# Side-chain substitutions in a minibinder against a lytic transglycosylase

The target was a lytic transglycosylase from Burkholderiales, possibly a single domain of the protein. The binding site combined helices bearing aromatic and charged side chains with a loop offering exposed backbone groups. All structures and binding effects described here were computed, and none was measured.

Target sequence: MVAGFALLPAVASASCWEEAAQRYGIDPLLLKAIAWQESRGWTGAIGPKLPDGNQALGLMQINTIHLPALAKFGIRREDLFDACINQKVGAWILADCMRRFGQIWRAVGCYYAGPGSKNFSAQEKYVSGVRRYYEGYRCKSSPKGCACEGS

Starting 65-residue binder: MIGWKALKDKLLNKKYIDFILKIHGIKDIEDFKEDWLSQAEEFGPSDDDIEEVEEFFQKLKKKFS

The two are predicted to dock like this:
């Protein structure tokens, strides 16, 4: 009896980090760091309503302002609570920010505040948090322990 | 977009926590904590980072238990 799918139990969320990141040339640990910054890793997160009626959903806190565009890919509001879908959407948003600004930390600020935001102080605070988590993850993934203490 | 601070502040509201538990089918605060922490541990957080989440749950339980 062949049960090949059940015998190759890659955790979908781990596979999805790399899958989402590979599509856009993004470090998967950066996506992980953003997710921690946004929701502390909780796939069920629902942010407060914004003045325009939108809110942020799921693991990477995807703004519902993106739902009209996401509908074209068959992604609905409810789907944003699926970790894998949420990770892919978050990578797609960050990739657009990378295309606009060409510098990873400016792109992370753009992820937080949107491409038109001039609130650079808030962006810098957000980026500082994400950068700390990212460097921590890179340190843990290094062979023979952490080589990043001199930062 | 929102960040942990805004999410945390929202969750300390009774109407909101009741809504979030209902929409996700989570029975109570202890099951909520277990659901969240099991997912958070997959991130490999530092001891300080996971403690921050645990302290939030202690505050939540104290406020609404």

The target loop ran from Ser39 to Pro48 and included Arg40, Trp42 and Ile46, while the helices contributed Trp17, Lys32, Trp36 and Arg132. Each variant was made from, and compared with, the best design at that point, called the parent.

## Y16R

Y16R, in the binder's second helix, ranked far worse than the parent. Tyr16 had packed against target Ile46 and hydrogen-bonded to its backbone, whereas arginine made no lasting contact. The flexible, charged chain was probably a poor replacement for a ring lying against a hydrophobic residue.

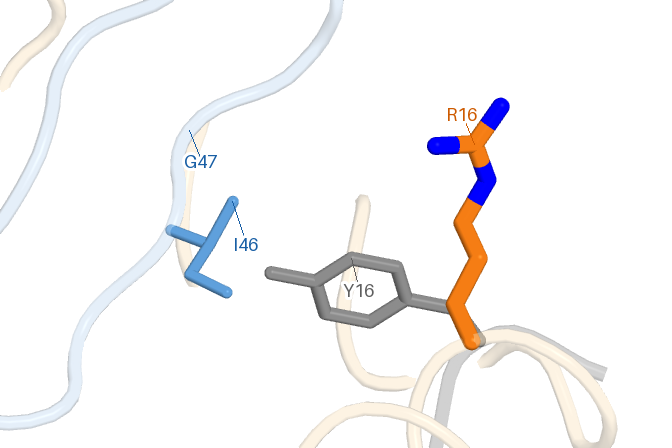
Y16R near target Ile46 and Gly47, with the old side chain in gray, the new one in orange and target residues in blue. In every panel, a dashed line is a polar contact in that particular model; the text goes by what most predictions agree on, which may be fewer bonds.

## D49A

With D49A, in the fourth helix, predicted affinity fell. Asp49 had formed a salt bridge with target Arg132 and packed against target Trp36 and Tyr133. Alanine retained only the Trp36 contact, suggesting that the carboxylate mattered beside the positively charged arginine.

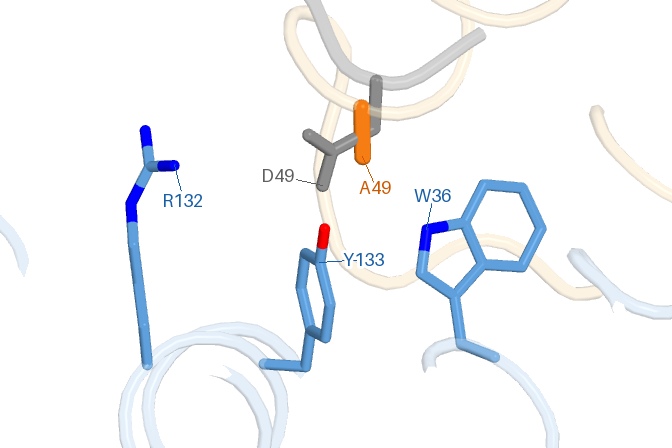
D49A with target Trp36, Arg132 and Tyr133.

## A6L, E42Q and E52A

Together, A6L, E42Q and E52A were predicted to destabilize the complex greatly. In the first helix, Leu6 lost alanine's marginal contact with target Pro48. In the third, Gln42 gained hydrogen bonds to target Trp17 and Lys32, where glutamate had only grazed Lys32. In the fourth, Ala52 gave up a salt bridge to target Arg40. That loss was a plausible cause, although no substitution was tested alone.

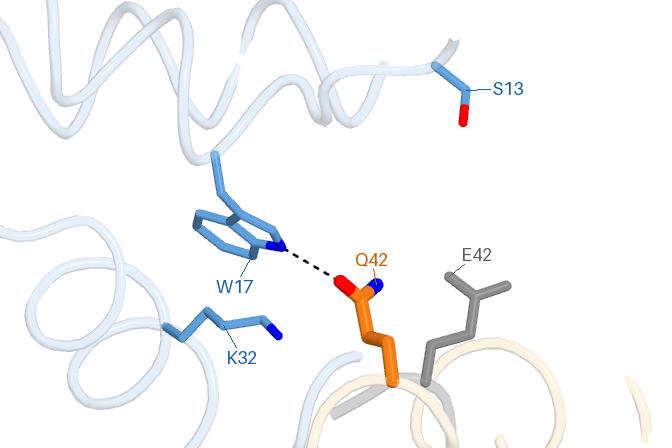
E42Q with target Ser13, Trp17 and Lys32.

## W36F

W36F, in the binder's third helix, was expected to help, and the variant became the parent. Phenylalanine preserved packing on target Arg40 and Trp42 but lost tryptophan's hydrogen bond to the Arg40 backbone. Binder Trp4 meanwhile gained a backbone hydrogen bond with target Glu38. The smaller ring may have let the binder settle more favorably.

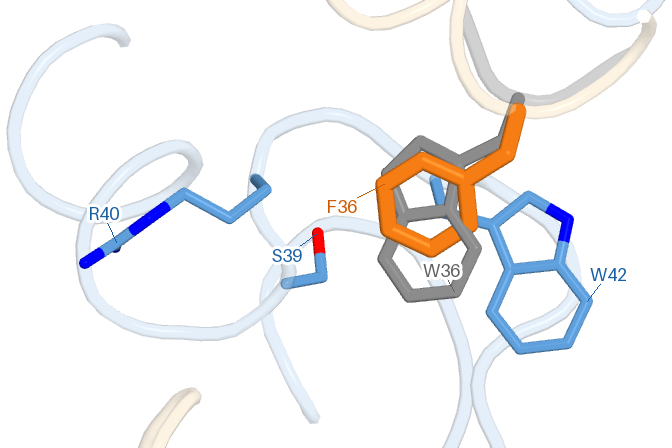
Binder W36F with target Ser39, Arg40 and Trp42.

## F36M, P45T and D49Q

The combination of F36M, P45T and D49Q was much less likely to bind, by the model. Binder Met36 kept target Trp42 but lost Arg40. Thr45, in the loop before the fourth helix, packed on target Trp36 as proline had and added a backbone hydrogen bond to target Lys140. Gln49 traded the salt bridge to target Arg132 for contacts with Tyr133 and Tyr137. The missing charge may again have contributed, but the effects could not be separated.

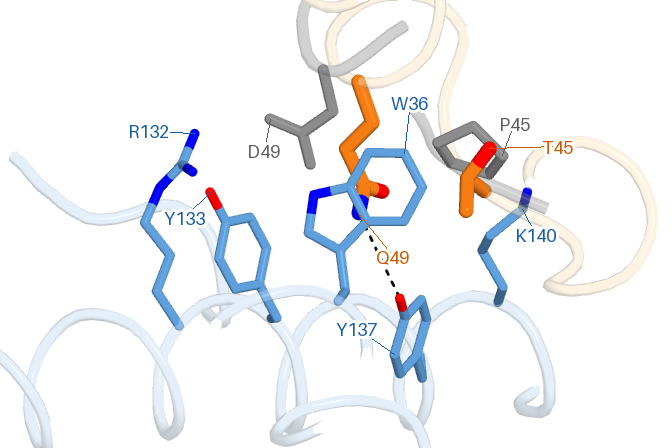
D49Q and P45T with target Trp36, Arg132, Tyr133, Tyr137 and Lys140.

## D49N

D49N ranked far worse. The model could not place this variant with confidence, so no new contacts could be assigned. Asparagine is about the size of aspartate but neutral, which again pointed to the salt bridge with target Arg132, although this did not explain why the penalty exceeded that for alanine.

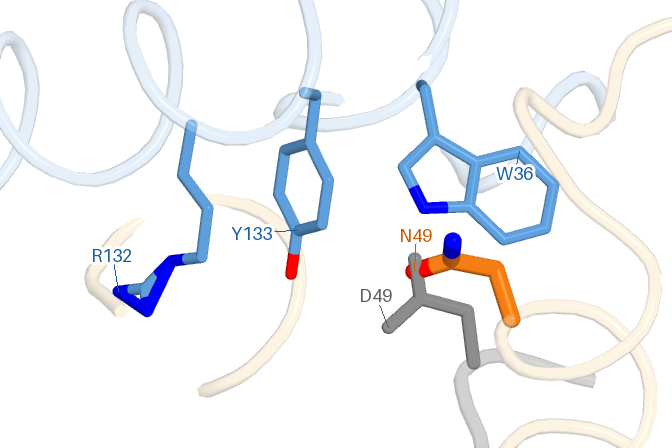
D49N with target Trp36, Arg132 and Tyr133.

## A40Q

Predicted affinity dropped with A40Q, in the third helix. Binder Ala40 had rested on target Trp36, whereas glutamine touched target Gly41 and hydrogen-bonded to the backbone of target Arg40. Neighboring contacts were rearranged, including loss of the packing between binder Phe36 and target Arg40. The longer side chain apparently could not fit without shifting the binder.

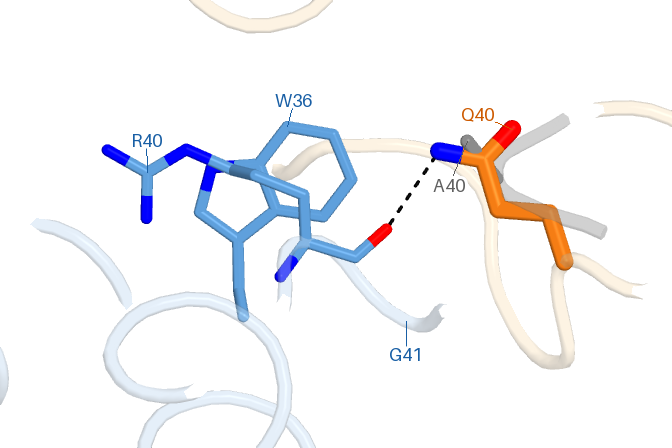
A40Q with target Trp36, Arg40 and Gly41, the old binder superimposed on the new pose.

## I2V

I2V, in the N-terminal loop, was predicted to stabilize the complex and was carried forward. Valine still packed on target Pro48 and also met Ala56, but lacked isoleucine's backbone hydrogen bond to target Glu38. Binder Ala6 and Phe19 gained packing on target Pro48 and Ile46, respectively, so the shorter side chain may have allowed a closer approach to the loop.

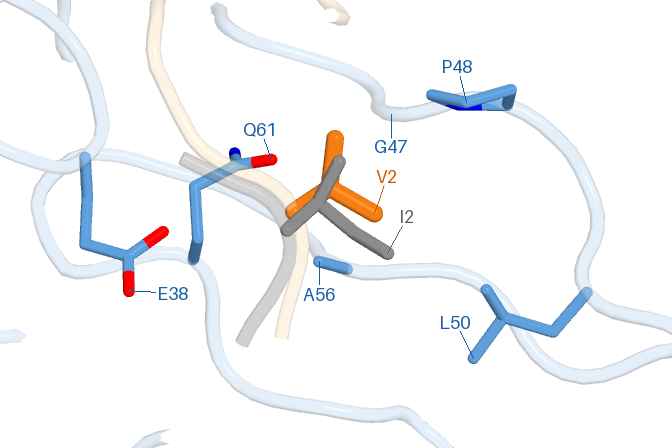
I2V with target Glu38, Gly47, Pro48, Leu50, Ala56 and Gln61.

## A6K

A6K was expected to hurt. Alanine had packed against target Pro48, but lysine, like leucine earlier, found no stable partner. This first-helix position seemed to suit a short side chain that could sit close to the proline ring.

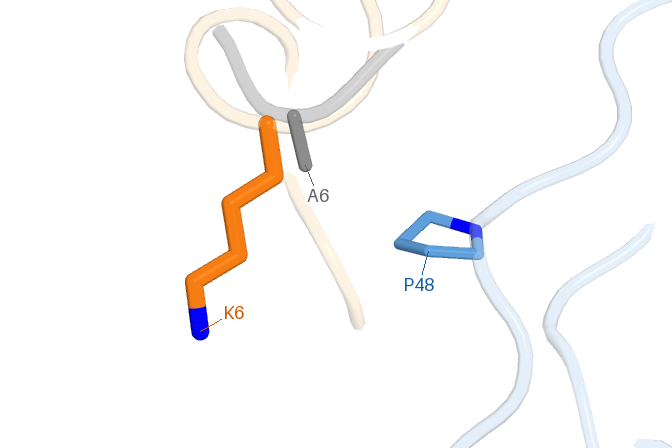
A6K beside target Pro48.

## S46K

By the model, S46K made binding less likely. Ser46, in the loop before the fourth helix, had only brushed target Lys140. Lysine packed on target Gly136 but brought a positive charge near target Arg132, and repulsion probably outweighed the added contact.

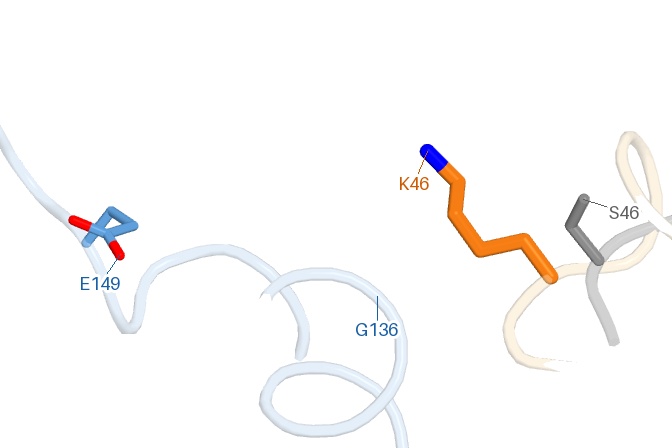
S46K with target Gly136 and Glu149.

## K10L

K10L, in the first helix, raised predicted affinity and was retained. Lysine had packed on target Pro48 alone, while leucine covered both Gly47 and Pro48. A branched hydrophobic group was likely a better match for this uncharged stretch of loop.

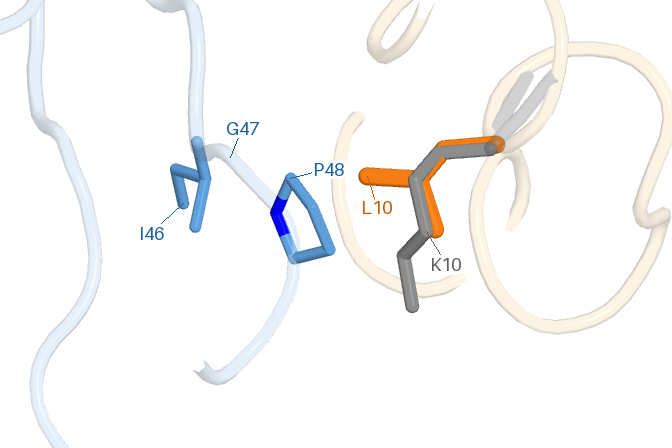
K10L with target Ile46, Gly47 and Pro48.

## H24Y

H24Y, in the second helix, was predicted to destabilize the complex substantially. Tyrosine kept histidine's packing on target Gly44 and the hydrogen bond to its backbone, but lost target Phe81. Binder Ala6, Leu7 and Phe19 also lost contacts with the target loop, suggesting that in this parent the larger ring disturbed the surrounding fit.

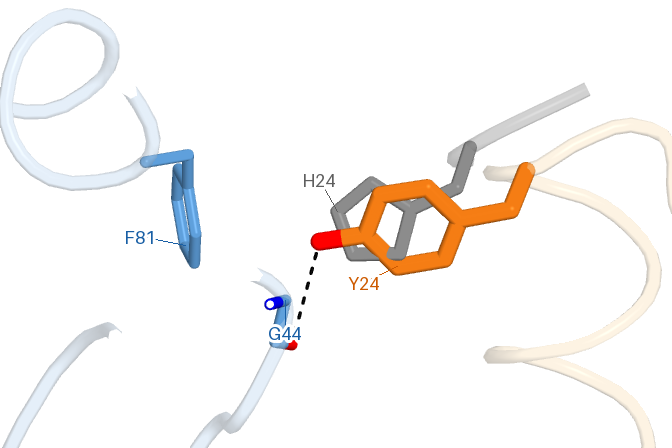
H24Y with target Gly44 and Phe81.

## V2S, I23K and H24Y

Combined, V2S, I23K and H24Y ranked better and gave the next parent. Val2 had by then only grazed target Glu38, and serine lightly touched target Gln37, Tyr112 and Tyr126. Lys23, in the second helix, packed on target Ile46, probably through its aliphatic stem, where isoleucine had made no consistent contact. Tyr24 again held target Gly44 without Phe81, so that loss alone could not explain its earlier penalty. One or both accompanying substitutions evidently compensated, but neither was isolated.

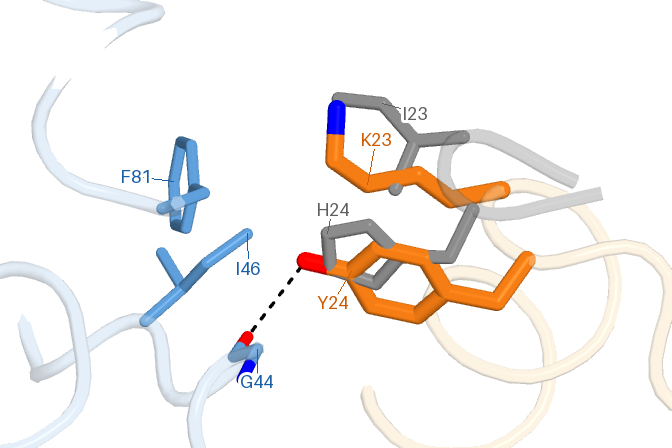
H24Y and I23K with target Gly44, Ile46 and Phe81.

## I20F, F43W and I50Y

Predicted affinity fell sharply with I20F, F43W and I50Y. Phe20, in the second helix, packed on target Trp42 as isoleucine had. Trp43, in the third, occupied the same target pocket as phenylalanine but lost a backbone hydrogen bond to target Lys32. Tyr50, in the fourth, lost a faint contact with target Trp36. Binder Lys23 also left target Ile46, and Tyr24 lost its hydrogen bond to target Gly44. The added bulk may have strained the interface, though no single substitution could be blamed.

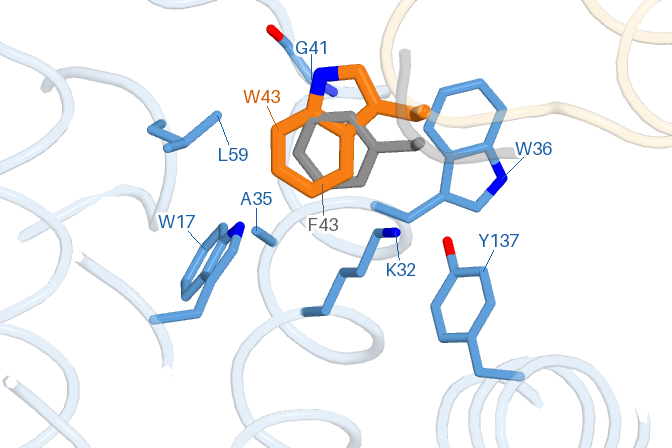
F43W with target Trp17, Lys32, Ala35, Trp36, Gly41, Leu59 and Tyr137.

## D35L

D35L, in the third helix, left predicted affinity essentially unchanged and was not kept. Neither side chain held a contact with the target, which probably explained the tolerance. Aspartate's original hydrogen bond to target Trp42 had already disappeared with W36F.

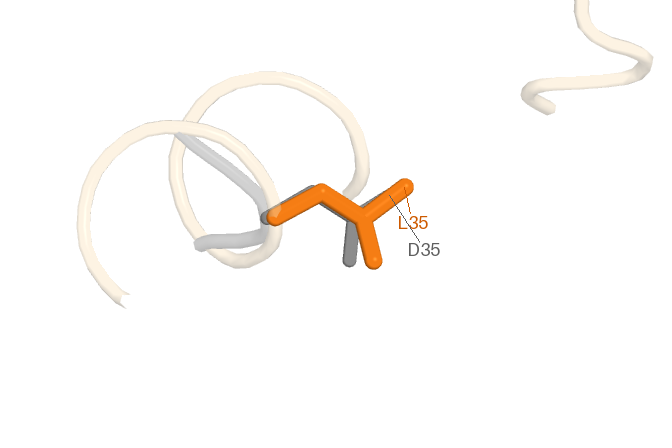
D35L, with no target residue near enough to be drawn.

## M1Q

M1Q ranked about level with the parent, which was retained. The N-terminal methionine had made a backbone hydrogen bond to target Tyr112, whereas glutamine packed on target Tyr111 and hydrogen-bonded to its backbone. The terminus apparently exchanged one modest attachment for another.

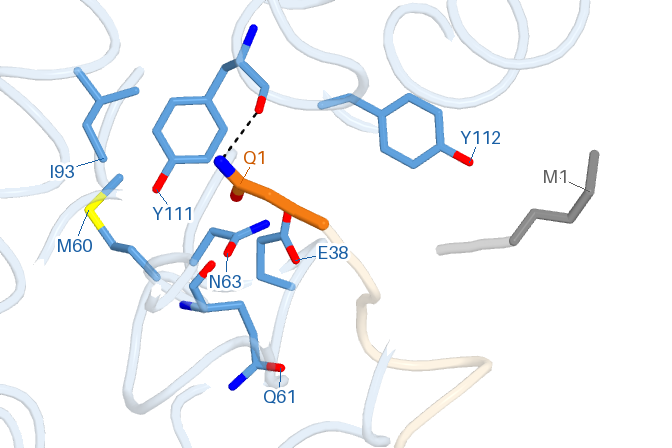
M1Q with target Glu38, Met60, Gln61, Asn63, Ile93, Tyr111 and Tyr112, the old binder superimposed on the new pose.

## The final design and the target's preferences

The best design carried I2S, K10L, I23K, H24Y and W36F relative to the start. It ranked far better than the starting binder, and its interface was predicted with confidence.

Final binder sequence: MSGWKALKDLLLNKKYIDFILKKYGIKDIEDFKEDFLSQAEEFGPSDDDIEEVEEFFQKLKKKFS

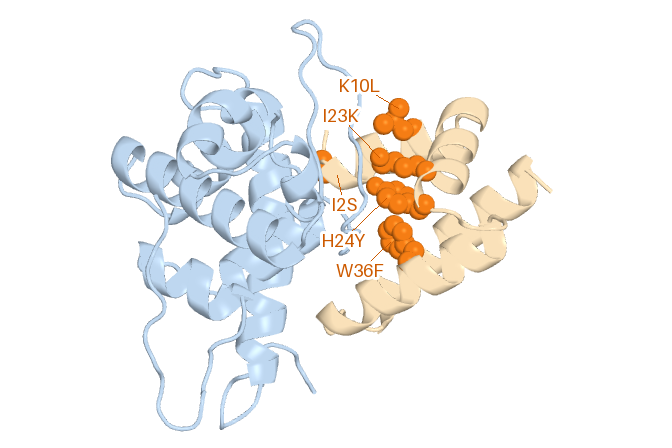
The final complex, with the target in pale blue, the binder in pale orange and side chains differing from the start as orange spheres.

The predictions favored acidic residues facing the target's arginines, most clearly binder Asp49 opposite Arg132 and, less certainly, Glu52 opposite Arg40. Aromatic residues carried much of the packing. Binder Phe43 filled the pocket lined by target Trp17, Lys32, Ala35, Trp36, Gly41 and Leu59, and phenylalanine was preferred to tryptophan at binder position 36, against target Arg40 and Trp42.

Along the target loop, the model favored nonpolar packing, with binder Ala6 and Leu10 on Pro48, supported by Leu7, Leu11, Ile20 and Phe32 around Trp42. Binder Trp4, Tyr16, Tyr24 and Gln39 supplied hydrogen bonds to the target backbone, although Tyr24 was favored only in combination with Ser2 and Lys23. Binder positions 1 and 35 each tolerated the one substitution tried.

The predictions argued against neutralizing binder Asp49, placing a positive charge near target Arg132, replacing binder Tyr16 with arginine, lengthening binder Ala6 or Ala40, and enlarging several interface side chains at once.